Side chains at a nanobody interface with an ArnR1-like domain

A glutamine on one helix stands out at this site, offering a polar side chain beside a stretch of leucine and isoleucine. It belongs to the target, an ArnR1-like winged helix-turn-helix domain-containing protein from a Candidatus Bathyarchaeota archaeon. The binder is a 118-residue nanobody. Every structure, gain, loss and neutral result here is computed rather than measured.

Target sequence: MTRRTRAEVILNILTLASNGVTKTRLMYHCNMNYMHFNRYLKELLEAELIQELKTNSAEGIIRKYKTTEKGMQLVEILRKAKEYINI

Starting nanobody: EVQLQASGGGLVQPGGSLRLSCAASGITKPPLAMSWYRQAPGKQREVVATIILNLLELYQDSVEGRFTISRDMAKNTVYLQMNSLKPEDTAVYFCNAIKAGRELLDYWGQGTQVTVSS

Computed backbone of the complex, before any changes:
Amino acid sequence: MTRRTRAEVILNILTLASNGVTKTRLMYHCNMNYMHFNRYLKELLEAELIQELKTNSAEGIIRKYKTTEKGMQLVEILRKAKEYINI
Amino acid sequence: EVQLQASGGGLVQPGGSLRLSCAASGITKPPLAMSWYRQAPGKQREVVATIILNLLELYQDSVEGRFTISRDMAKNTVYLQMNSLKPEDTAVYFCNAIKAGRELLDYWGQGTQVTVSS
């Protein structure tokens, strides 16, 4: 497997989380181990590109991660950049 | 409204260095992304480097390893450090800022000439 760039990883995470997704499902689809994923997630949360949503259920608190409007705008910029810049 | 002021161009010999600056004014929030573009005579304007927040720095293949984009968030200023300059880097360099909002809005500065020649 070829090494992924930070830009490719961030674009993938933000795209997959566009409609809200559990942490486990997001990690699975990103093909990332827990430690690497948590580093990216922390950066994205701090930059307000992704947000944590908590929902109460009969089984406890369900935590999902959803790309913010700012995050989706970053996705747009990155997709345009792929046409002109190696990412 | 947002205004971009680019400076730092000039004439240098091959192998030389220049540092471009672009200050943004009329801003209440830092732009989501700032970029340097260049346009050589008879060619289309092309992106050279882009910085997104303080999270990502992206470079065109031909300048990677030679150019460094950076920004000072407090001054709303983006920089392009250009090292190991080649004649093919000769162009007018433009800065661009993308402001987040209901839609993405592009703002452009005046160009600054960079000439690399013996």

Numbering runs sequentially along each chain, not by an antibody scheme. Substitutions are always in the binder, and target residues are marked as such. Each design is built from and compared with the incumbent, the best so far, and its substitutions carry forward only if it takes over.

Problem. Is L53->F with L104->A harmful or helpful?

Solution. Very harmful, the prediction says. L53 in CDR2 rests against target L49 and K70, and L104 in CDR3 against target Q73 and E76. The new design cannot be placed reliably on the target. Phenylalanine may crowd one patch, or alanine may leave the other uncovered.

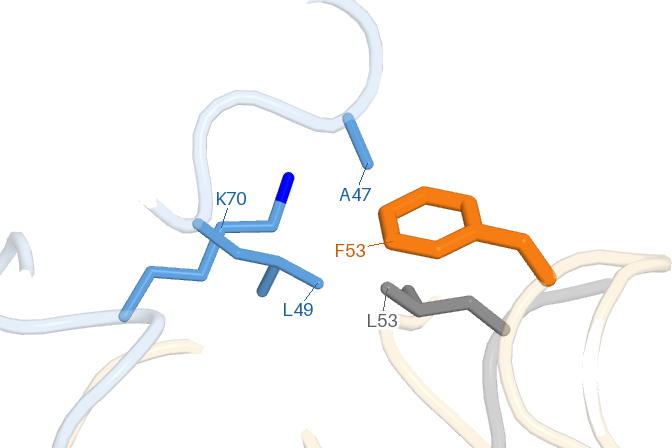
L53->F beside target A47, L49 and K70, with the old side chain gray, the new one orange and target residues blue. In every panel, a dashed line is a polar contact in that particular model; only those that persist from model to model count as bonds in the text.

Problem. Does A33->I with I98->L leave affinity intact?

Solution. No, predicted affinity drops steeply. A33 in CDR1 grazes target I77, which I98 in CDR3 contacts more fully. No dependable complex emerges afterward, perhaps because a branched side chain at 33 overfills this shared space.

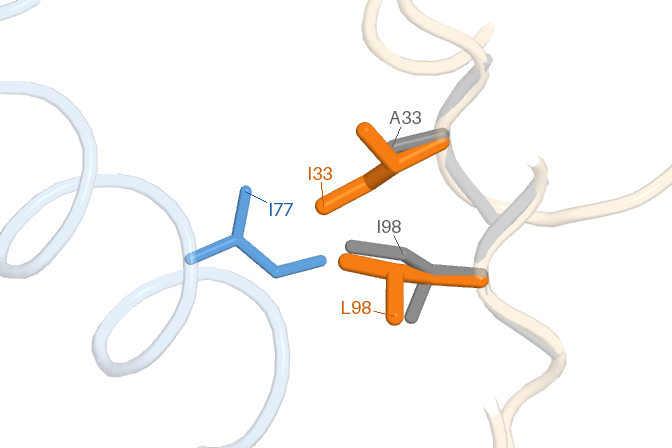
A33->I and I98->L near target I77, overlaid on the earlier design's pose.

Problem. Would Y59->I with L104->F tighten or loosen the grip on the target?

Solution. Neither, as modelled, so the incumbent stays. F104 keeps leucine's contacts with target Q73 and E76, and position 59 still brushes target I85. Elsewhere, gains that include a salt bridge from binder E57 to target R3 may offset packing lost at target L78, I85 and I87.

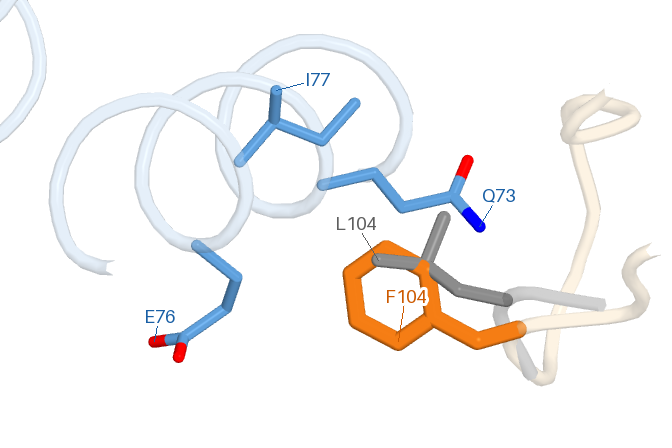
L104->F beside target Q73, E76 and I77.

Problem. After L55->F, L56->I, G101->E and L104->M, does the nanobody bind more or less avidly?

Solution. Far less avidly, by prediction. In the incumbent, L56 lies against target R6, A7, I10 and L78, while the backbones of L55 and G101 hydrogen-bond to target R6 and Q73, respectively. With all these positions altered, placement becomes uncertain and no single cause can be identified.

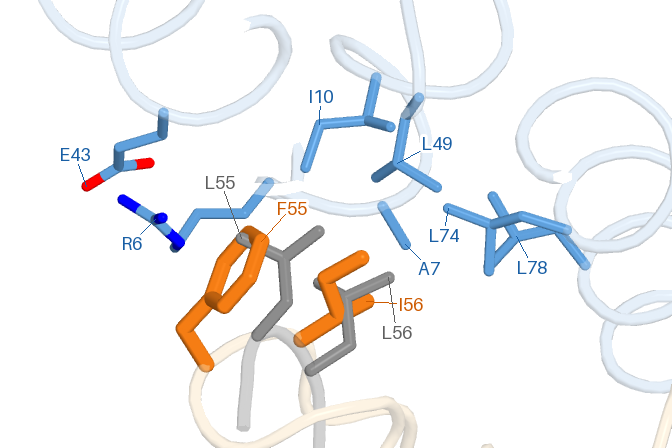
L55->F and L56->I among target R6, A7, I10, E43 and L78.

Problem. Are N54->K, A100->N, E103->K and L105->K likely to make the binder stickier?

Solution. Yes, it is predicted to be stickier, and this design becomes the incumbent. N100 brushes target K70 as well as Q73, position 103 still grazes target Q73, and 54 and 105 make no lasting contact before or after. The added positive charge may matter, but the contacts do not explain the gain.

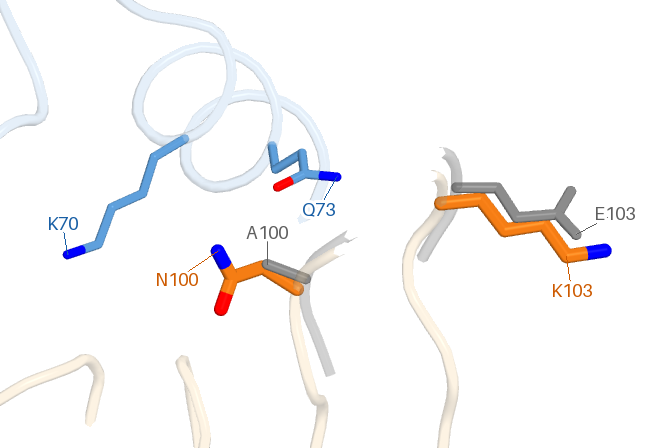
A100->N and E103->K near target K70 and Q73.

Problem. Is G101->S with K103->Y harmful or helpful?

Solution. Strongly harmful, as computed. S101 loses the backbone hydrogen bond to target Q73, and binder L32 leaves target K70. Y103 only skims target Q73, as lysine did. Glycine adopts backbone angles that other residues resist, so serine may disturb the shape of CDR3.

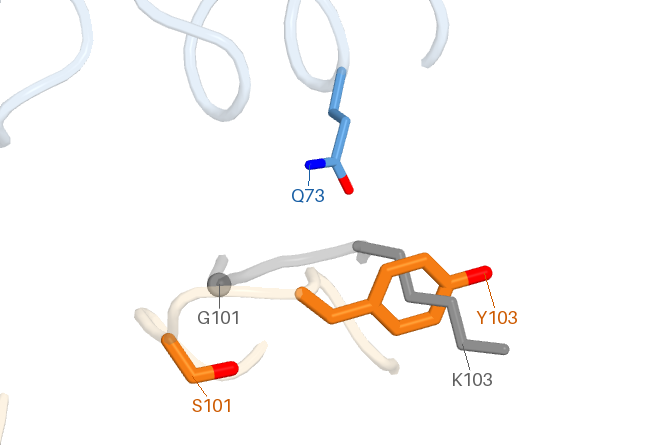
G101->S and K103->Y near target Q73, with the old binder overlaid on the new pose.

Problem. Does I98->L with L104->F leave affinity intact?

Solution. No, modelled affinity falls sharply. L98 still meets target I77, but F104 retains only target Q73, where leucine also reached target E76 and I77. Since F104 appeared in a neutral design earlier, the trouble may lie in L98, the pairing or the changed background.

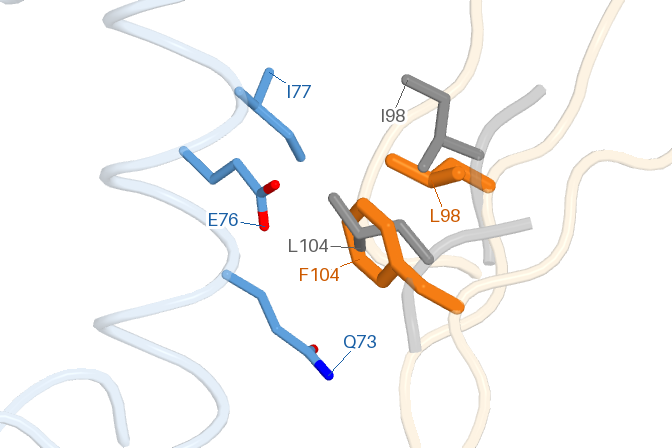
L104->F and I98->L beside target Q73, E76 and I77.

Problem. Would L32->D, I52->K, L55->I and G101->K tighten or loosen the grip?

Solution. Loosen it greatly, the prediction suggests. L32 covers target K70, Q73 and I77, and I52 sits on target L74 and L78. No convincing arrangement survives the substitutions. Burying charges against greasy side chains is costly and is a plausible cause, though 55 and 101 change too.

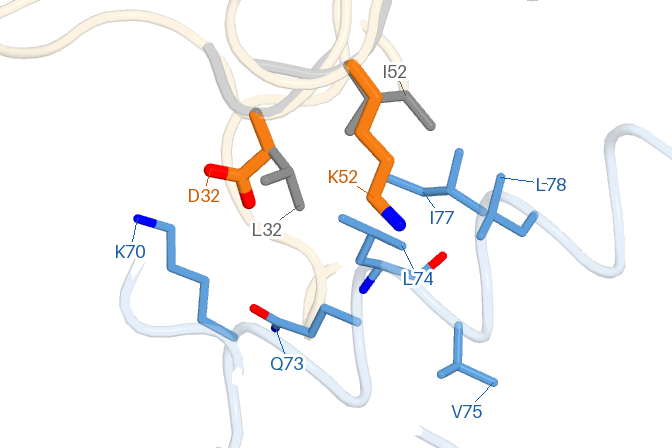
I52->K and L32->D near target K70, Q73, L74, I77 and L78, overlaid on the earlier design's pose.

Problem. After L55->G, Y59->G, N100->Y and K103->Y, is binding more or less avid?

Solution. Much less avid, as modelled. Glycine removes the L55 side chain that lay against target I10 and E43, whereas the other replaced residues touched the target only lightly. That makes 55 a reasonable suspect, but the new complex is too uncertain to confirm it.

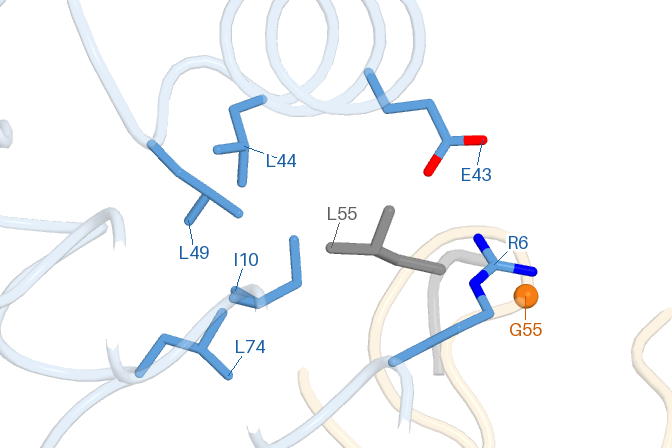
L55->G beside target R6, I10 and E43.

Problem. Is A33->I with L58->M likely to make the binder stickier?

Solution. No, it is expected to be far less sticky. A33 grazes target I77, and L58 skims target A7, L78 and A81. Their replacements yield no trustworthy placement. Both designs containing I33 fare badly, which suggests crowding there without clearing methionine.

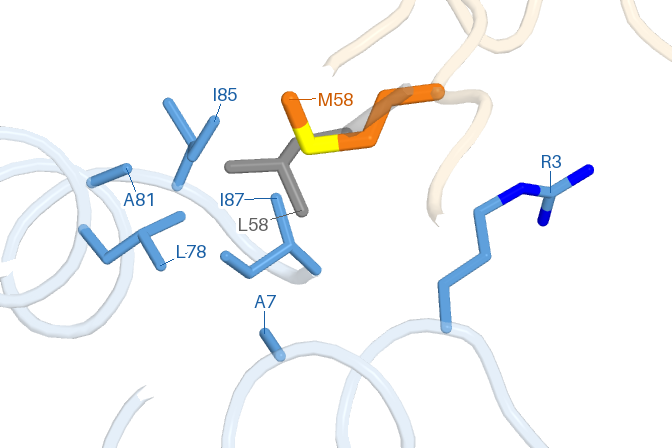
L58->M among target A7, L78, A81, I85 and I87.

Problem. Are L55->F, L56->W, N100->H and K103->Y harmful or helpful?

Solution. Severely harmful, by prediction. The adjacent CDR2 leucines both fit against target I10, with L56 also reaching target R6, A7 and L78. Aromatic replacements may be too bulky together, although there is no reliable structure to separate their effect from that of the CDR3 substitutions.

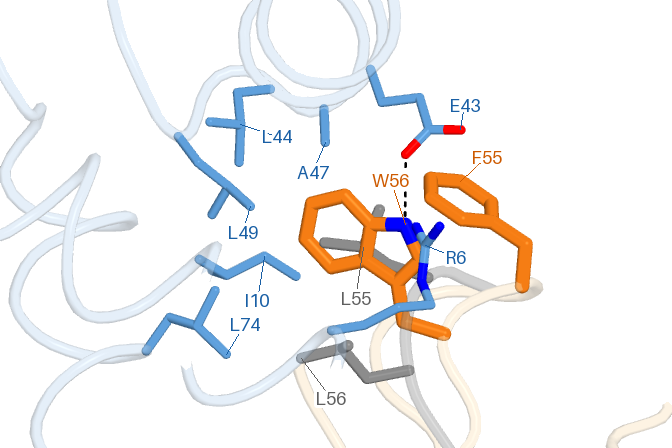
L56->W and L55->F near target R6, I10, E43 and L74.

Problem. Does L55->F with R102->M leave affinity intact?

Solution. No, computed affinity drops. F55 keeps the backbone hydrogen bond to target R6 and the contacts with target I10 and E43, and adds target L44, A47, L49 and L74. M102 gives up arginine's light touch on target E69 and Q73. The ring may fit with strain, or losing a positive charge near a glutamate may outweigh the wider packing.

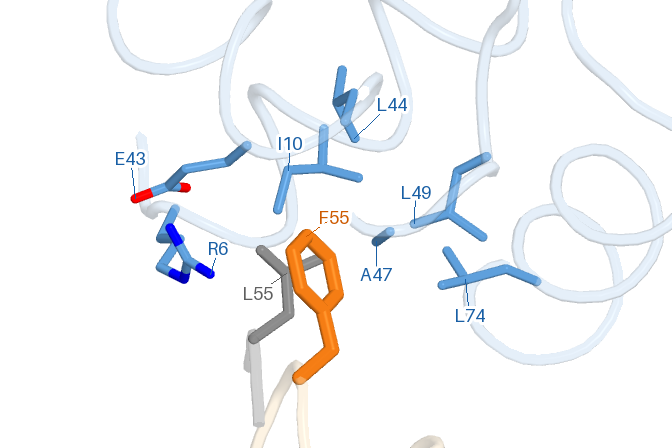
L55->F among target R6, I10, E43, L44, A47, L49 and L74.

Problem. Would L55->Y with G101->Q tighten or loosen the grip?

Solution. Loosen it drastically, as modelled. Both original residues make backbone hydrogen bonds, to target R6 and Q73 respectively, and the new design finds no clear seat. Tyrosine may be awkward beside hydrophobic target I10, and glutamine may distort the loop that glycine permits.

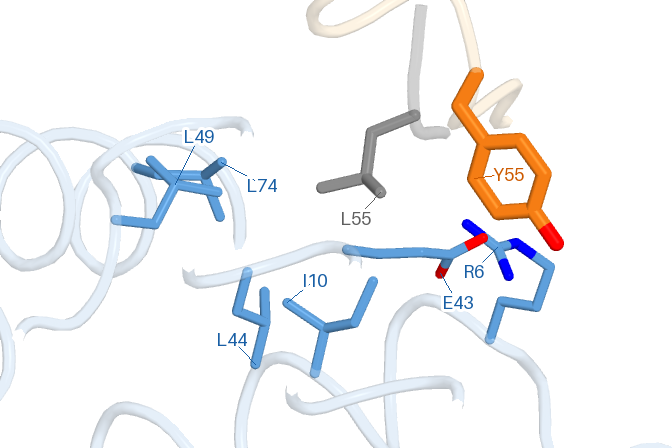
L55->Y near target R6, I10 and E43, overlaid on the earlier design's pose.

Problem. After E57->T and I98->R, does the nanobody bind more or less avidly?

Solution. More avidly, the prediction says, and both substitutions join the incumbent. R98 lies against target I77 as isoleucine did, plausibly using the hydrocarbon stem of its side chain. Position 57 has no stable contact either way. Binder L32 gains target L74 while binder I52 loses target L78, an exchange that leaves the improvement unexplained.

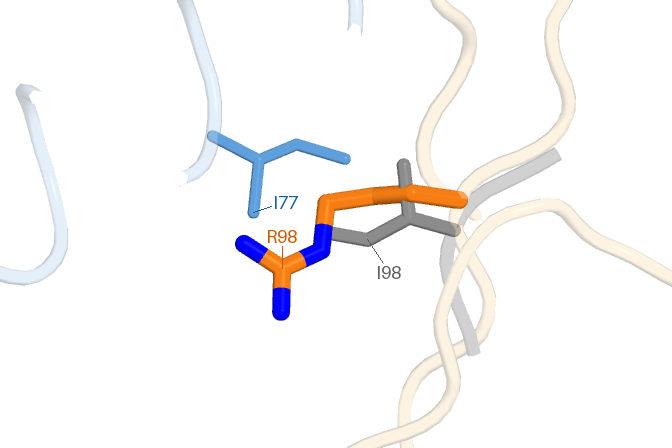
I98->R beside target I77.

Problem. Is L58->F with G101->A likely to make the binder stickier?

Solution. No, it is predicted to be much less sticky. In this incumbent L58 leans on target I85 and I87, and G101 bonds to target Q73. The altered complex is poorly defined. A ring may crowd the target's tail, and even a methyl group may be unwelcome at 101.

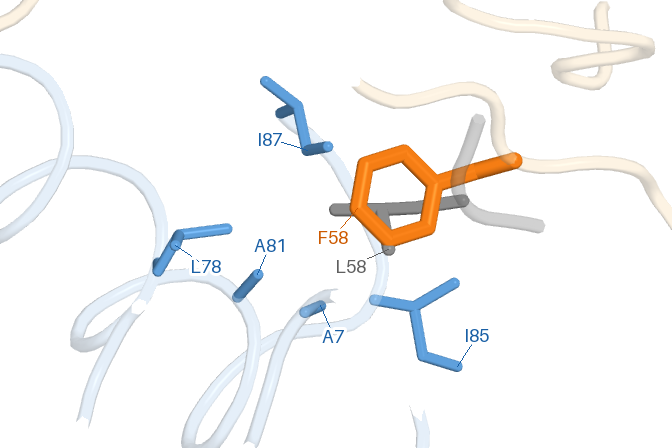
L58->F among target A7, L78, A81, I85 and I87.

Problem. Is G101->N with L104->F harmful or helpful?

Solution. Very harmful, as computed. Yet N101 keeps the backbone hydrogen bond to target Q73, and F104 still covers target Q73, E76 and I77. The visible loss is between binder L32 and target L74, which hardly accounts for so large a decline. Loop strain is one possibility.

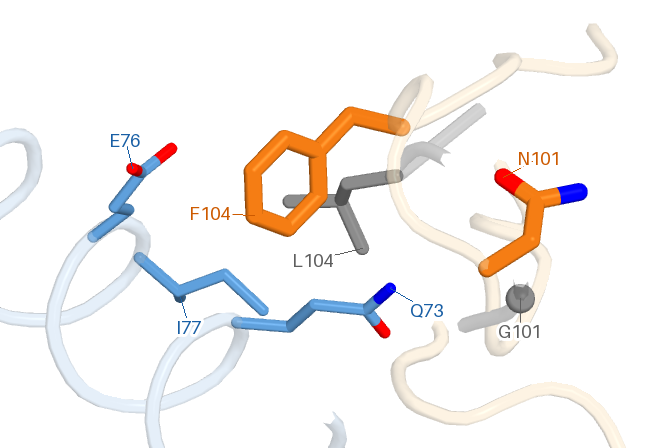
L104->F and G101->N beside target Q73, E76 and I77.

Problem. Does L58->G with K99->L leave affinity intact?

Solution. No, predicted affinity actually increases, making this design the incumbent. G58 only brushes target I85, N86 and I87, giving up leucine's packing, and position 99 has no persistent contact before or after. Meanwhile binder A33 settles onto target I77, and binder I52 onto target I77 and L78. Removing bulk may let neighboring residues seat more closely, although L99 could contribute indirectly.

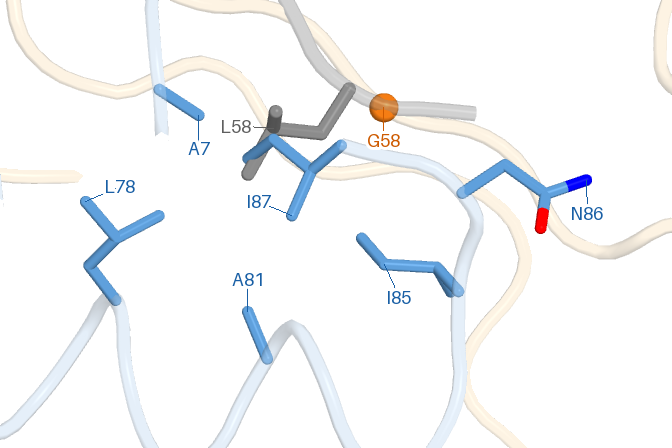
L58->G near target A81, I85, N86 and I87.

Problem. Would L32->P with L104->Q tighten or loosen the grip?

Solution. Loosen it greatly, by prediction. P32 keeps target I77 but loses target K70, Q73 and L74, and Q104 lets go of target Q73, E76 and I77. Hydrogen bonds from binder Y59 and D61 to target N86 also vanish. New packing elsewhere, on target L74 and I85, seems unable to replace the coverage the leucines gave.

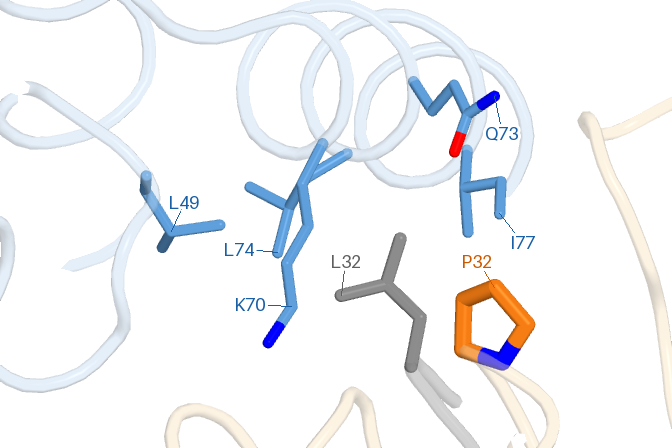
L32->P among target L49, K70, Q73, L74 and I77.

The best design overall is the one that adds L58->G and K99->L to the earlier N54->K, A100->N, E103->K, L105->K, E57->T and I98->R. It is predicted to bind far better than the starting nanobody, with a confidently modelled interface.

Final sequence: EVQLQASGGGLVQPGGSLRLSCAASGITKPPLAMSWYRQAPGKQREVVATIILKLLTGYQDSVEGRFTISRDMAKNTVYLQMNSLKPEDTAVYFCNARLNGRKLKDYWGQGTQVTVSS

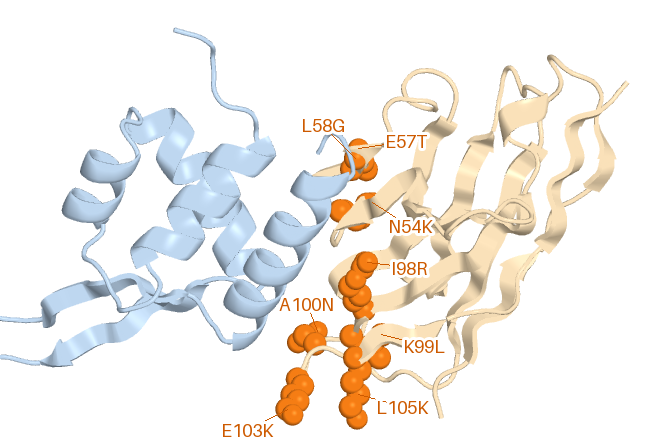
The whole final complex, with the target pale blue, the binder pale orange and side chains that differ from the start as orange spheres.

The predictions favor aliphatic coverage of the target helix running from K70 to L78. Binder L32, I52 and L104 supply it, with a small alanine at 33 and either isoleucine or arginine at 98 against target I77. In CDR2, leucines at 53, 55 and 56 extend the interface to target L49, E43 and I10, respectively. At the target's tail, binder V47 meets target Y84 and I85, and the best design leaves room with glycine at 58.

The favored hydrogen bonds rely largely on the binder's backbone: L55 to target R6, G101 to target Q73, and Y59 to target N86, which binder D61 and E64 also engage. Every predicted gain preserves the central residues and includes changes at positions with little target contact.

Because substitutions always come in groups, the cautions are inferences. The predictions favor keeping glycine at 101 and leucine at 55 and 56, and avoiding extra bulk at 33 and 58, charge at 32 and 52, proline at 32, and small or polar side chains at 104.